The HalOD1 output domain-containing protein from an unclassified Haladaptatus poses a mixed chemical problem. Its helices and loops set hydrophobic side chains among many acidic ones and a few arginines, so a binder has to cover nonpolar surface without stranding charges.

Target: MCANRASAVALEALVQYDDLDLDEMGLRLYDLVDPEALDSLFCHQEESAPSVEFEVCDATVHVWQSDGEIRARVNDEHD

Starting antibody Fv: VH: QVQLQQSRAELARPGASVKMSCKASGYTFTNHNIQWVKQRPGQALEWIGYIAPEDGFTKNNQKFKDKATLTADKSSSTAYMQLSSLTSDDSAVYYCARDGFLDSYWGQGTTLTVSS VL: DIVLTQSPAILSVTPGDSVSLSCRASQSISFFVHWYQQRSHESPRLLITYAKYRASGIPSRFSGNGSGTDFTLNINSVETEDFGMYFCQQAYTVHETFGGGTKLEIK

Here is the predicted structure of the unmutated complex.
């Protein structure tokens, strides 16, 4: 079963990241990355460790698989 | 505060076209997409499409592909929807909405009545 | 297209009752459900985004839960201002769709 886990993990990372002003963000997640495509990419994780990055304002969201688990992190260290 | 002010009610005949407006204020217009939604009386909301005002990118519900044309004018902070080849099925209230990550603001709606 | 089925169609309650409104998706949509309230003669108002996050200014008596295909909007101790229509919306795909609605009316 291809769960919707990658998109959920990315959403939770964004909501929990204190340094982004989500009330001022004008975009839904699907404006930044296709949740269906993201979930599909991480569905076939047996031989590869997929990794995706996409930008949100001054931050980068990194979604990757480690030890069979999908993880996400928000990093605002640009420049 | 965020406001979306929609244009006045429209009365049109079958076969005509109308163009309604949605003027945004209280935020940076190009930072948010504008959604358009149809609601016939007593019916559910029906998504028409959205426009990204920064570059004019649009995405439409396939059902409305040949019916609705979405545009935006950055200089006036106004989004527009043109409905063409009107029929009685187009009689409805049309809303614009500005979606954000955790919020959504809606205009007051524009009523379109199509009659002979 | 993703179909959202809301139930019940009509829910008659007395102020002070607690209620749950159901939204079921035709395929898994993760947490990408939003809930709206529409009072008579008003535009829709966002209540809950991404299944569980209350929108700004929404009273705590409103809460949401669910994931995958089954989603619930809860109203704890209904107030007279809460009567009206409630819609769920999926935002998992760009082609967003709405449920048919649940009418919350006074008994």
């Amino acid at each position: 079963m291809c769960a919707n886990r990658a998109s959920a993990v990315a959403l939770e990372a964004l909501v929990q990241y204190d340094d982004l002003d989500l009330d001022e963000m004008g975009l839904r997640l699907y404006d930044l990355v296709d949740p269906e495509a993201l979930d599909s990419l991480f569905c076939h994780q047996e031989e590869s460790a997929p990794s995706v990055e996409f930008e949100v304002c001054d931050a980068t969201v990194h979604v990757w698989q480690s030890d069979g688990e999908i993880r996400a992190r928000v990093n605002d260290e640009h420049d | 505060q965020v406001q979306l002010q929609q244009s006045r009610a429209e009365l049109a005949r079958p076969g005509a076209s109308v163009k309604m407006s949605c003027k945004a204020s209280g935020y940076t217009f190009t930072n948010h997409n504008i959604q358009w939604v149809k609601q016939r009386p007593g019916q559910a909301l029906e998504w028409i499409g959205y426009i990204a005002p920064e570059d004019g990118f649009t995405k439409n519900n396939q059902k409305f592909k040949d019916k609705a044309t979405l545009t935006a004018d950055k200089s006036s902070s106004t989004a527009y929807m043109q409905l063409s080849s009107l029929t009685s099925d187009d009689s409805a209230v049309y809303y614009c909405a500005r979606d954000g990550f955790l919020d959504s603001y809606w205009g007051q709606g524009t009523t379109l009545t199509v009659s002979s | 297209d993703i179909v959202l089925t809301q139930s019940p169609a009509i829910l008659s309650v007395t102020p002070g009752d607690s209620v749950s409104l159901s939204c079921r998706a035709s395929q898994s949509i993760s947490f990408f459900v939003h809930w709206y309230q529409q009072r008579s003669h008003e535009s829709p108002r966002l209540l809950i985004t991404y299944a569980k996050y209350r929108a700004s200014g929404i009273p705590s008596r409103f809460s949401g839960n669910g994931s995958g295909t089954d989603f619930t909007l809860n109203i704890n101790s209904v107030e007279t201002e809460d009567f009206g229509m409630y819609f769920c919306q999926q935002a998992y795909t760009v082609h967003e769709t709405f449920g048919g609605g649940t009418k919350l009316e006074i008994k």

Structures and outcomes here all reflect a prediction model's view of the interface, with nothing measured at the bench. Numbering runs sequentially along each chain. Antibody residues are marked heavy or light; all others belong to the target.

## Step 1: heavy 101, light 31

With heavy F101L (CDR-H3) and light F31W (CDR-L1), the modelled interface deteriorates. Originally, heavy Phe101 nestles among Leu11, Leu14, Leu22, Met25, Arg28 and Leu29, while light Phe31 covers Ala8. The variant has no reliable pose. Leucine may underfill the hydrophobic pocket, or tryptophan may crowd the helix.

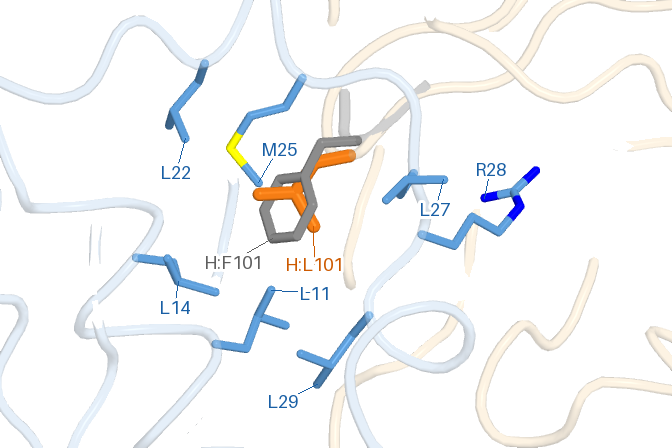
Heavy F101L near Leu11, Met25 and Leu29, with the old side chain gray, the new one orange and target residues blue. The close-ups each come from a single predicted structure, whose polar contacts are dashed; the text counts only contacts that most of the models share.

## Step 2: heavy 31, light 27

Heavy N31T (CDR-H1) and light Q27H (CDR-L1) leave predicted binding essentially unchanged. Both heavy side chains merely graze Gly26, and light His27 gives up glutamine's faint touch on Glu36. Such peripheral contacts probably contribute little. The starting design remains the incumbent.

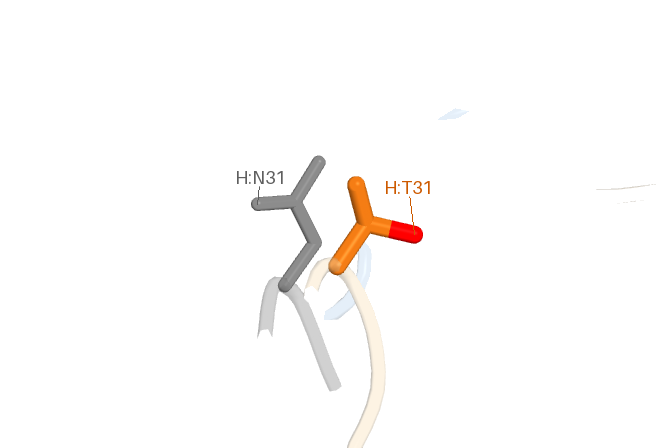
Heavy N31T, with no target residue close enough to draw.

## Step 3: heavy 32, light 93

The calculation is indifferent to heavy H32Y (CDR-H1) with light T93H (CDR-L3). Heavy Tyr32 hydrogen-bonds to the backbone of Glu24 instead of Met25, and light His93 gains a bond to Glu36. Losses elsewhere, including heavy Phe101's backbone bond to Met25, may cancel that gain. Neither replacement is kept.

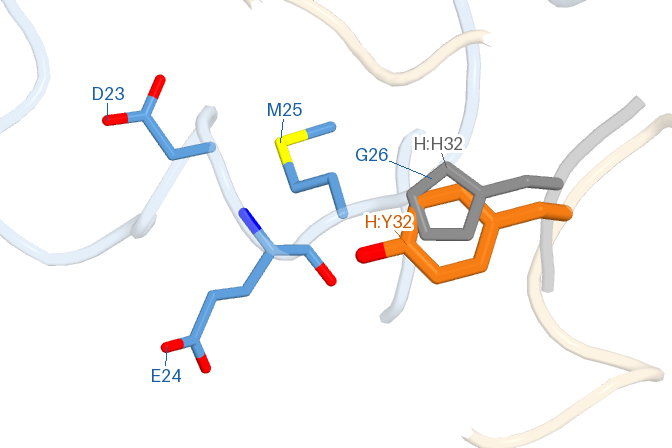
Heavy H32Y beside Glu24, Met25 and Gly26.

## Step 4: light 52 and 96

Light K52L (CDR-L2) plus light E96S (CDR-L3) is predicted to weaken binding. Light Lys52 only brushes Glu12, but light Glu96 forms a salt bridge with Arg28 and a hydrogen bond with Tyr30. The variant cannot be placed confidently. Short, neutral serine is the likelier cause, though it is not tested alone.

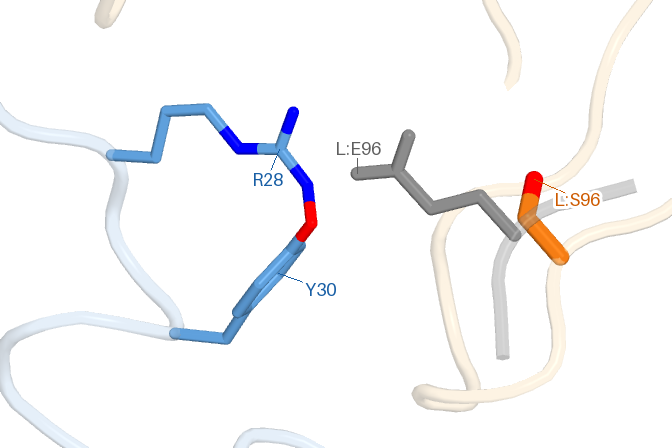
Light E96S near Arg28 and Tyr30.

## Step 5: light 32 and 91

Light F32L (CDR-L1) and light A91V (CDR-L3) improve the modelled interface. Light Phe32 touches Ser7, Leu29 and Pro35, whereas leucine retains only Leu29. Light Val91 rests against Arg28, which alanine scarcely reaches. Trimming one side chain while enlarging the other may give a closer fit, and both join the incumbent.

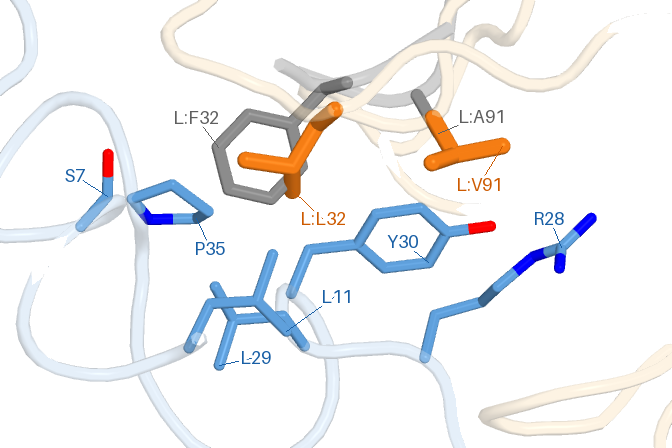
Light F32L and A91V with Arg28, Leu29 and Pro35.

## Step 6: heavy 32 and 99

The calculation favors heavy H32F (CDR-H1) together with heavy D99L (CDR-H3). In the incumbent, heavy His32 lies against Gly26 alone; phenylalanine spreads across Glu24, Met25 and Gly26. Heavy Leu99 surrenders aspartate's salt bridge to Arg28 and makes only glancing contacts, and heavy Asp103 now sits near the like-charged Asp23. Broader loop coverage may outweigh these costs. Both replacements carry forward.

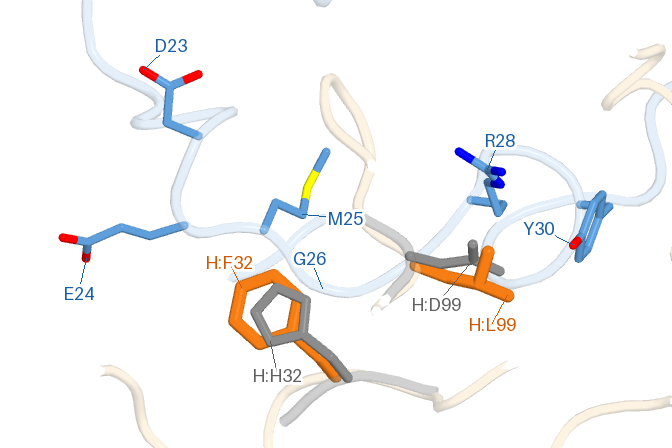
Heavy H32F and D99L near Glu24, Met25, Gly26 and Arg28.

## Step 7: heavy 103, light 94

Heavy D103I (CDR-H3) with light V94Y (CDR-L3) is disfavored. Heavy Ile103 removes the repulsion with Asp23 and bonds to it through the backbone, while light Tyr94 contacts Tyr30 as valine does. However, heavy Phe101 loses its hold on Met25, and heavy Leu102 leaves Leu22. A shifted CDR-H3 may cost more than the charge relief returns.

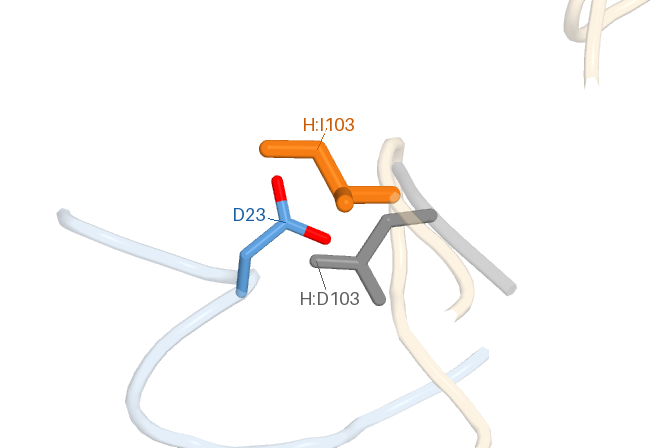
Heavy D103I beside Asp23.

## Step 8: heavy 101, light 96

Predicted binding falls sharply with heavy F101Q and light E96R, and no dependable pose emerges. Glutamine offers a polar amide to the leucine-rich pocket, while arginine puts a positive charge where light Glu96 pairs with Arg28. Either could account for the result.

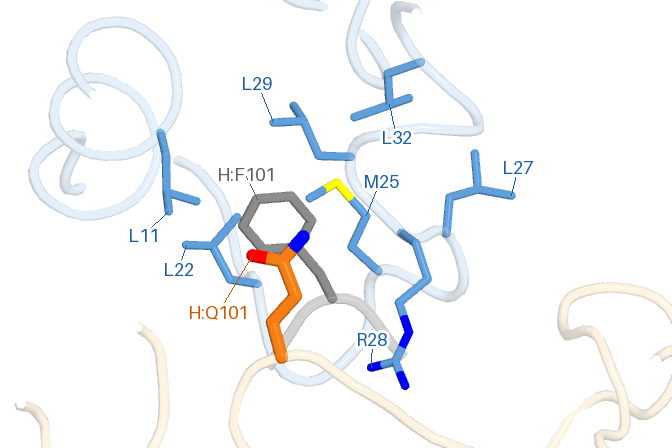
Heavy F101Q, laid onto the earlier pose, among Leu11, Leu22, Met25 and Leu29.

## Step 9: light 30

Light S30Q (CDR-L1) makes the modelled interface much worse. Serine hydrogen-bonds to Ser7 and the backbones of Asn4 and Ala8. Glutamine instead reaches Asp39 and leans on Arg5 and Ala8, while light Ser28 and light Tyr92 lose Asn4. The longer side chain seems unable to reproduce serine's close-range bonding.

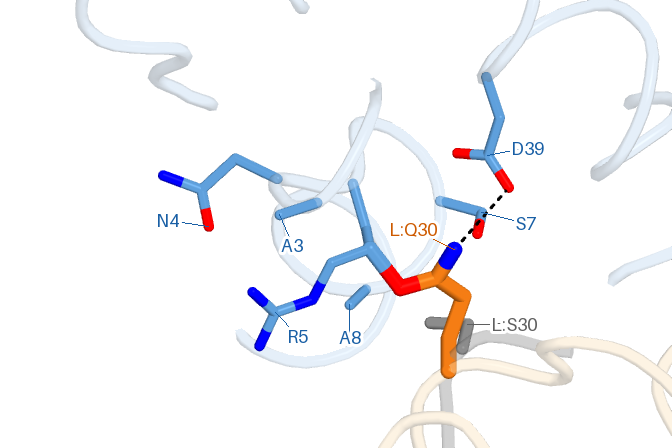
Light S30Q with Asn4, Arg5, Ser7, Ala8 and Asp39.

## Step 10: light 92

Light Y92H (CDR-L3) is strongly disfavored by the calculation. Tyrosine lies against Asn4, Pro35 and Glu36 and hydrogen-bonds to Asn4 and Asp39. Histidine yields no trustworthy pose, plausibly because its smaller ring cannot provide both that packing and the hydroxyl's reach.

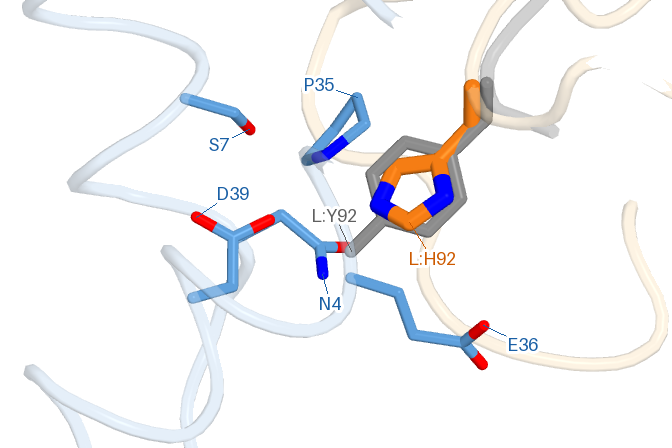
Light Y92H, overlaid on the earlier pose, near Asn4, Pro35, Glu36 and Asp39.

## Step 11: heavy 32, light 30

Under heavy F32V and light S30N, the modelled interface deteriorates markedly. Heavy Val32 no longer reaches Glu24. Light Asn30 keeps the bonds to Asn4 and Ser7 but drops the one to Ala8. CDR-H3 again slips from Met25 and Leu22 toward Asp23. The effects of the two replacements cannot be separated.

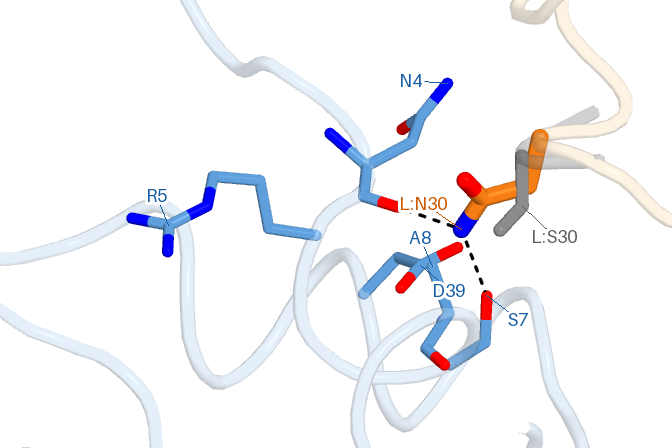
Light S30N beside Asn4, Ser7 and Ala8.

## Step 12: light 27 and 92

Light Q27Y with light Y92W is expected to weaken binding greatly. Light Gln27 now hydrogen-bonds to Glu36, so both replacements disturb polar contacts with the same helix. Tryptophan is also bulkier than tyrosine and lacks its hydroxyl for Asp39. With the pose uncertain, either may be responsible.

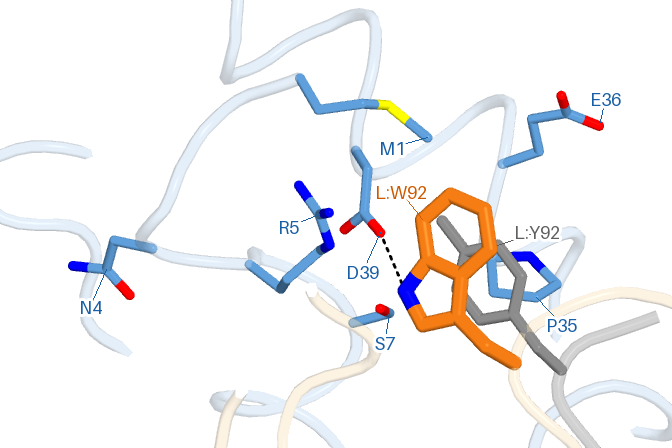
Light Y92W near Asn4, Pro35, Glu36 and Asp39.

## Step 13: light 28 and 92

The calculation strongly disfavors light S28R (CDR-L1) with light Y92F and finds no convincing pose. Bulky arginine replaces a serine bonded to Asn4, and phenylalanine keeps the ring but cannot bond to Asp39. Every substitute tried for light Tyr92 lacks its hydroxyl, suggesting that the group matters, although this pair does not isolate it.

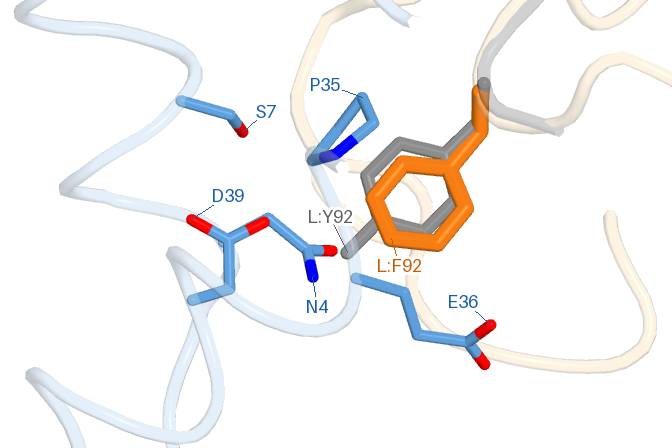
Light Y92F, superimposed on the earlier pose, with Asn4, Pro35 and Asp39.

## Step 14: heavy 101

Heavy F101W is predicted to weaken binding substantially. Tryptophan still touches Leu11, Leu14, Leu22 and Arg28 and adds packing with Val15 and Leu27, but it loses Leu29 and Met25, including the Met25 backbone bond. Taken with the leucine and glutamine variants, this suggests a pocket shaped for phenylalanine.

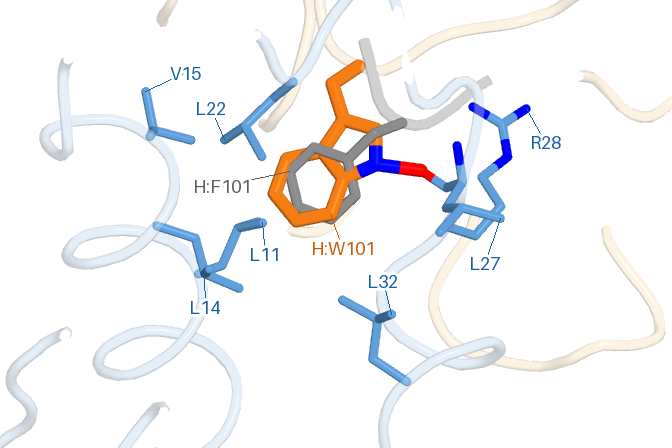
Heavy F101W among Leu11, Leu14, Val15, Leu22 and Leu27.

## Step 15: heavy 32

Restoring histidine through heavy F32H degrades the modelled interface severely. The phenylalanine covering Glu24, Met25 and Gly26 is gone, and the pose becomes unreliable. Histidine is tolerated earlier alongside heavy Asp99, so the need for phenylalanine may depend on having heavy Leu99.

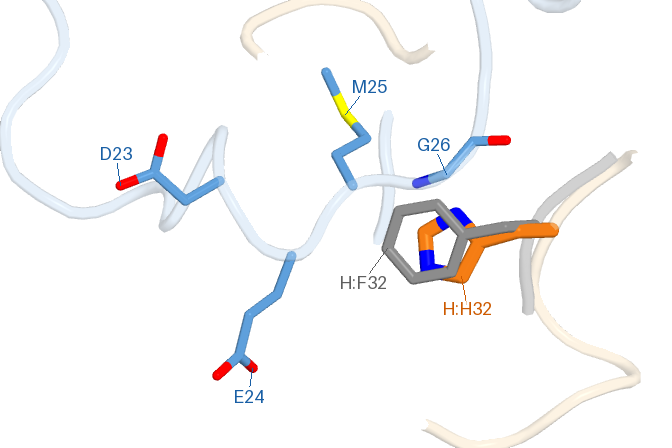
Heavy F32H, placed on the earlier pose, beside Glu24, Met25 and Gly26.

## Step 16: light 31

Light F31L improves the modelled interface greatly. Phenylalanine contacts Ala8, Leu11 and Glu12; leucine keeps Ala8 and Glu12, and neighboring light Leu32 gains Pro35. Meanwhile, light Tyr53 loses its bond to Glu12 and light Tyr92 loses Asn4. The contacts alone do not explain so large a gain, though a smaller side chain may seat better against the helix. The replacement is kept.

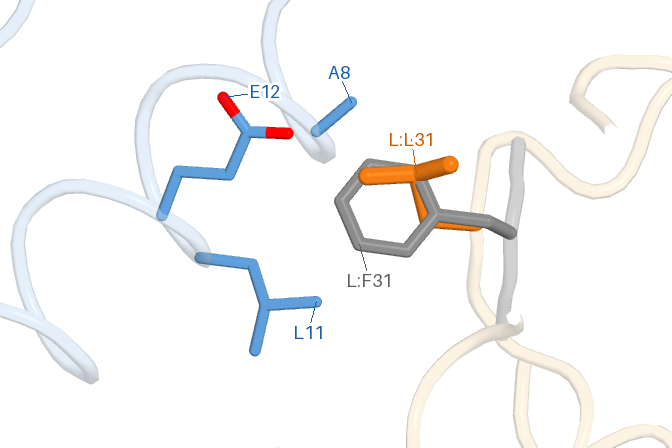
Light F31L with Ala8, Leu11 and Glu12.

## What the predictions favor

The best design carries heavy H32F and D99L with light F31L, F32L and A91V. It is predicted to bind far more strongly than the start, in a confidently modelled pose.

Final sequence: VH: QVQLQQSRAELARPGASVKMSCKASGYTFTNFNIQWVKQRPGQALEWIGYIAPEDGFTKNNQKFKDKATLTADKSSSTAYMQLSSLTSDDSAVYYCARLGFLDSYWGQGTTLTVSS VL: DIVLTQSPAILSVTPGDSVSLSCRASQSISLLVHWYQQRSHESPRLLITYAKYRASGIPSRFSGNGSGTDFTLNINSVETEDFGMYFCQQVYTVHETFGGGTKLEIK

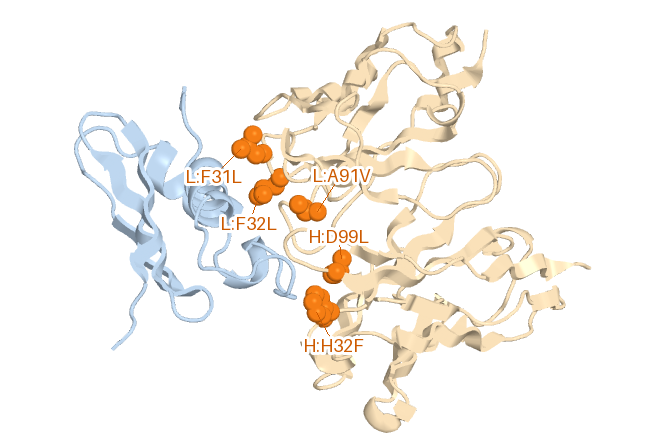
The whole final complex, with the target pale blue, the binder pale orange and side chains that differ from the start as orange spheres.

The predictions favor phenylalanine at heavy 101, filling the pocket of Leu11, Leu14, Leu22, Met25 and Leu29, and another at heavy 32 over the Glu24 to Gly26 loop. Medium aliphatic side chains suit light 31, 32 and 91, though only light Leu31 is tested alone. The preferred polar contacts are light Ser30 to Ser7 and the Ala8 backbone, light Tyr92 to Asp39, and light Glu96 to Arg28 and Tyr30.

On this computed evidence, avoid resizing heavy Phe101, lengthening light Ser30, losing the hydroxyl of light Tyr92 or removing the negative charge at light 96. Be wary, too, of replacements that draw CDR-H3 away from Met25 toward Asp23, even when they add hydrogen bonds.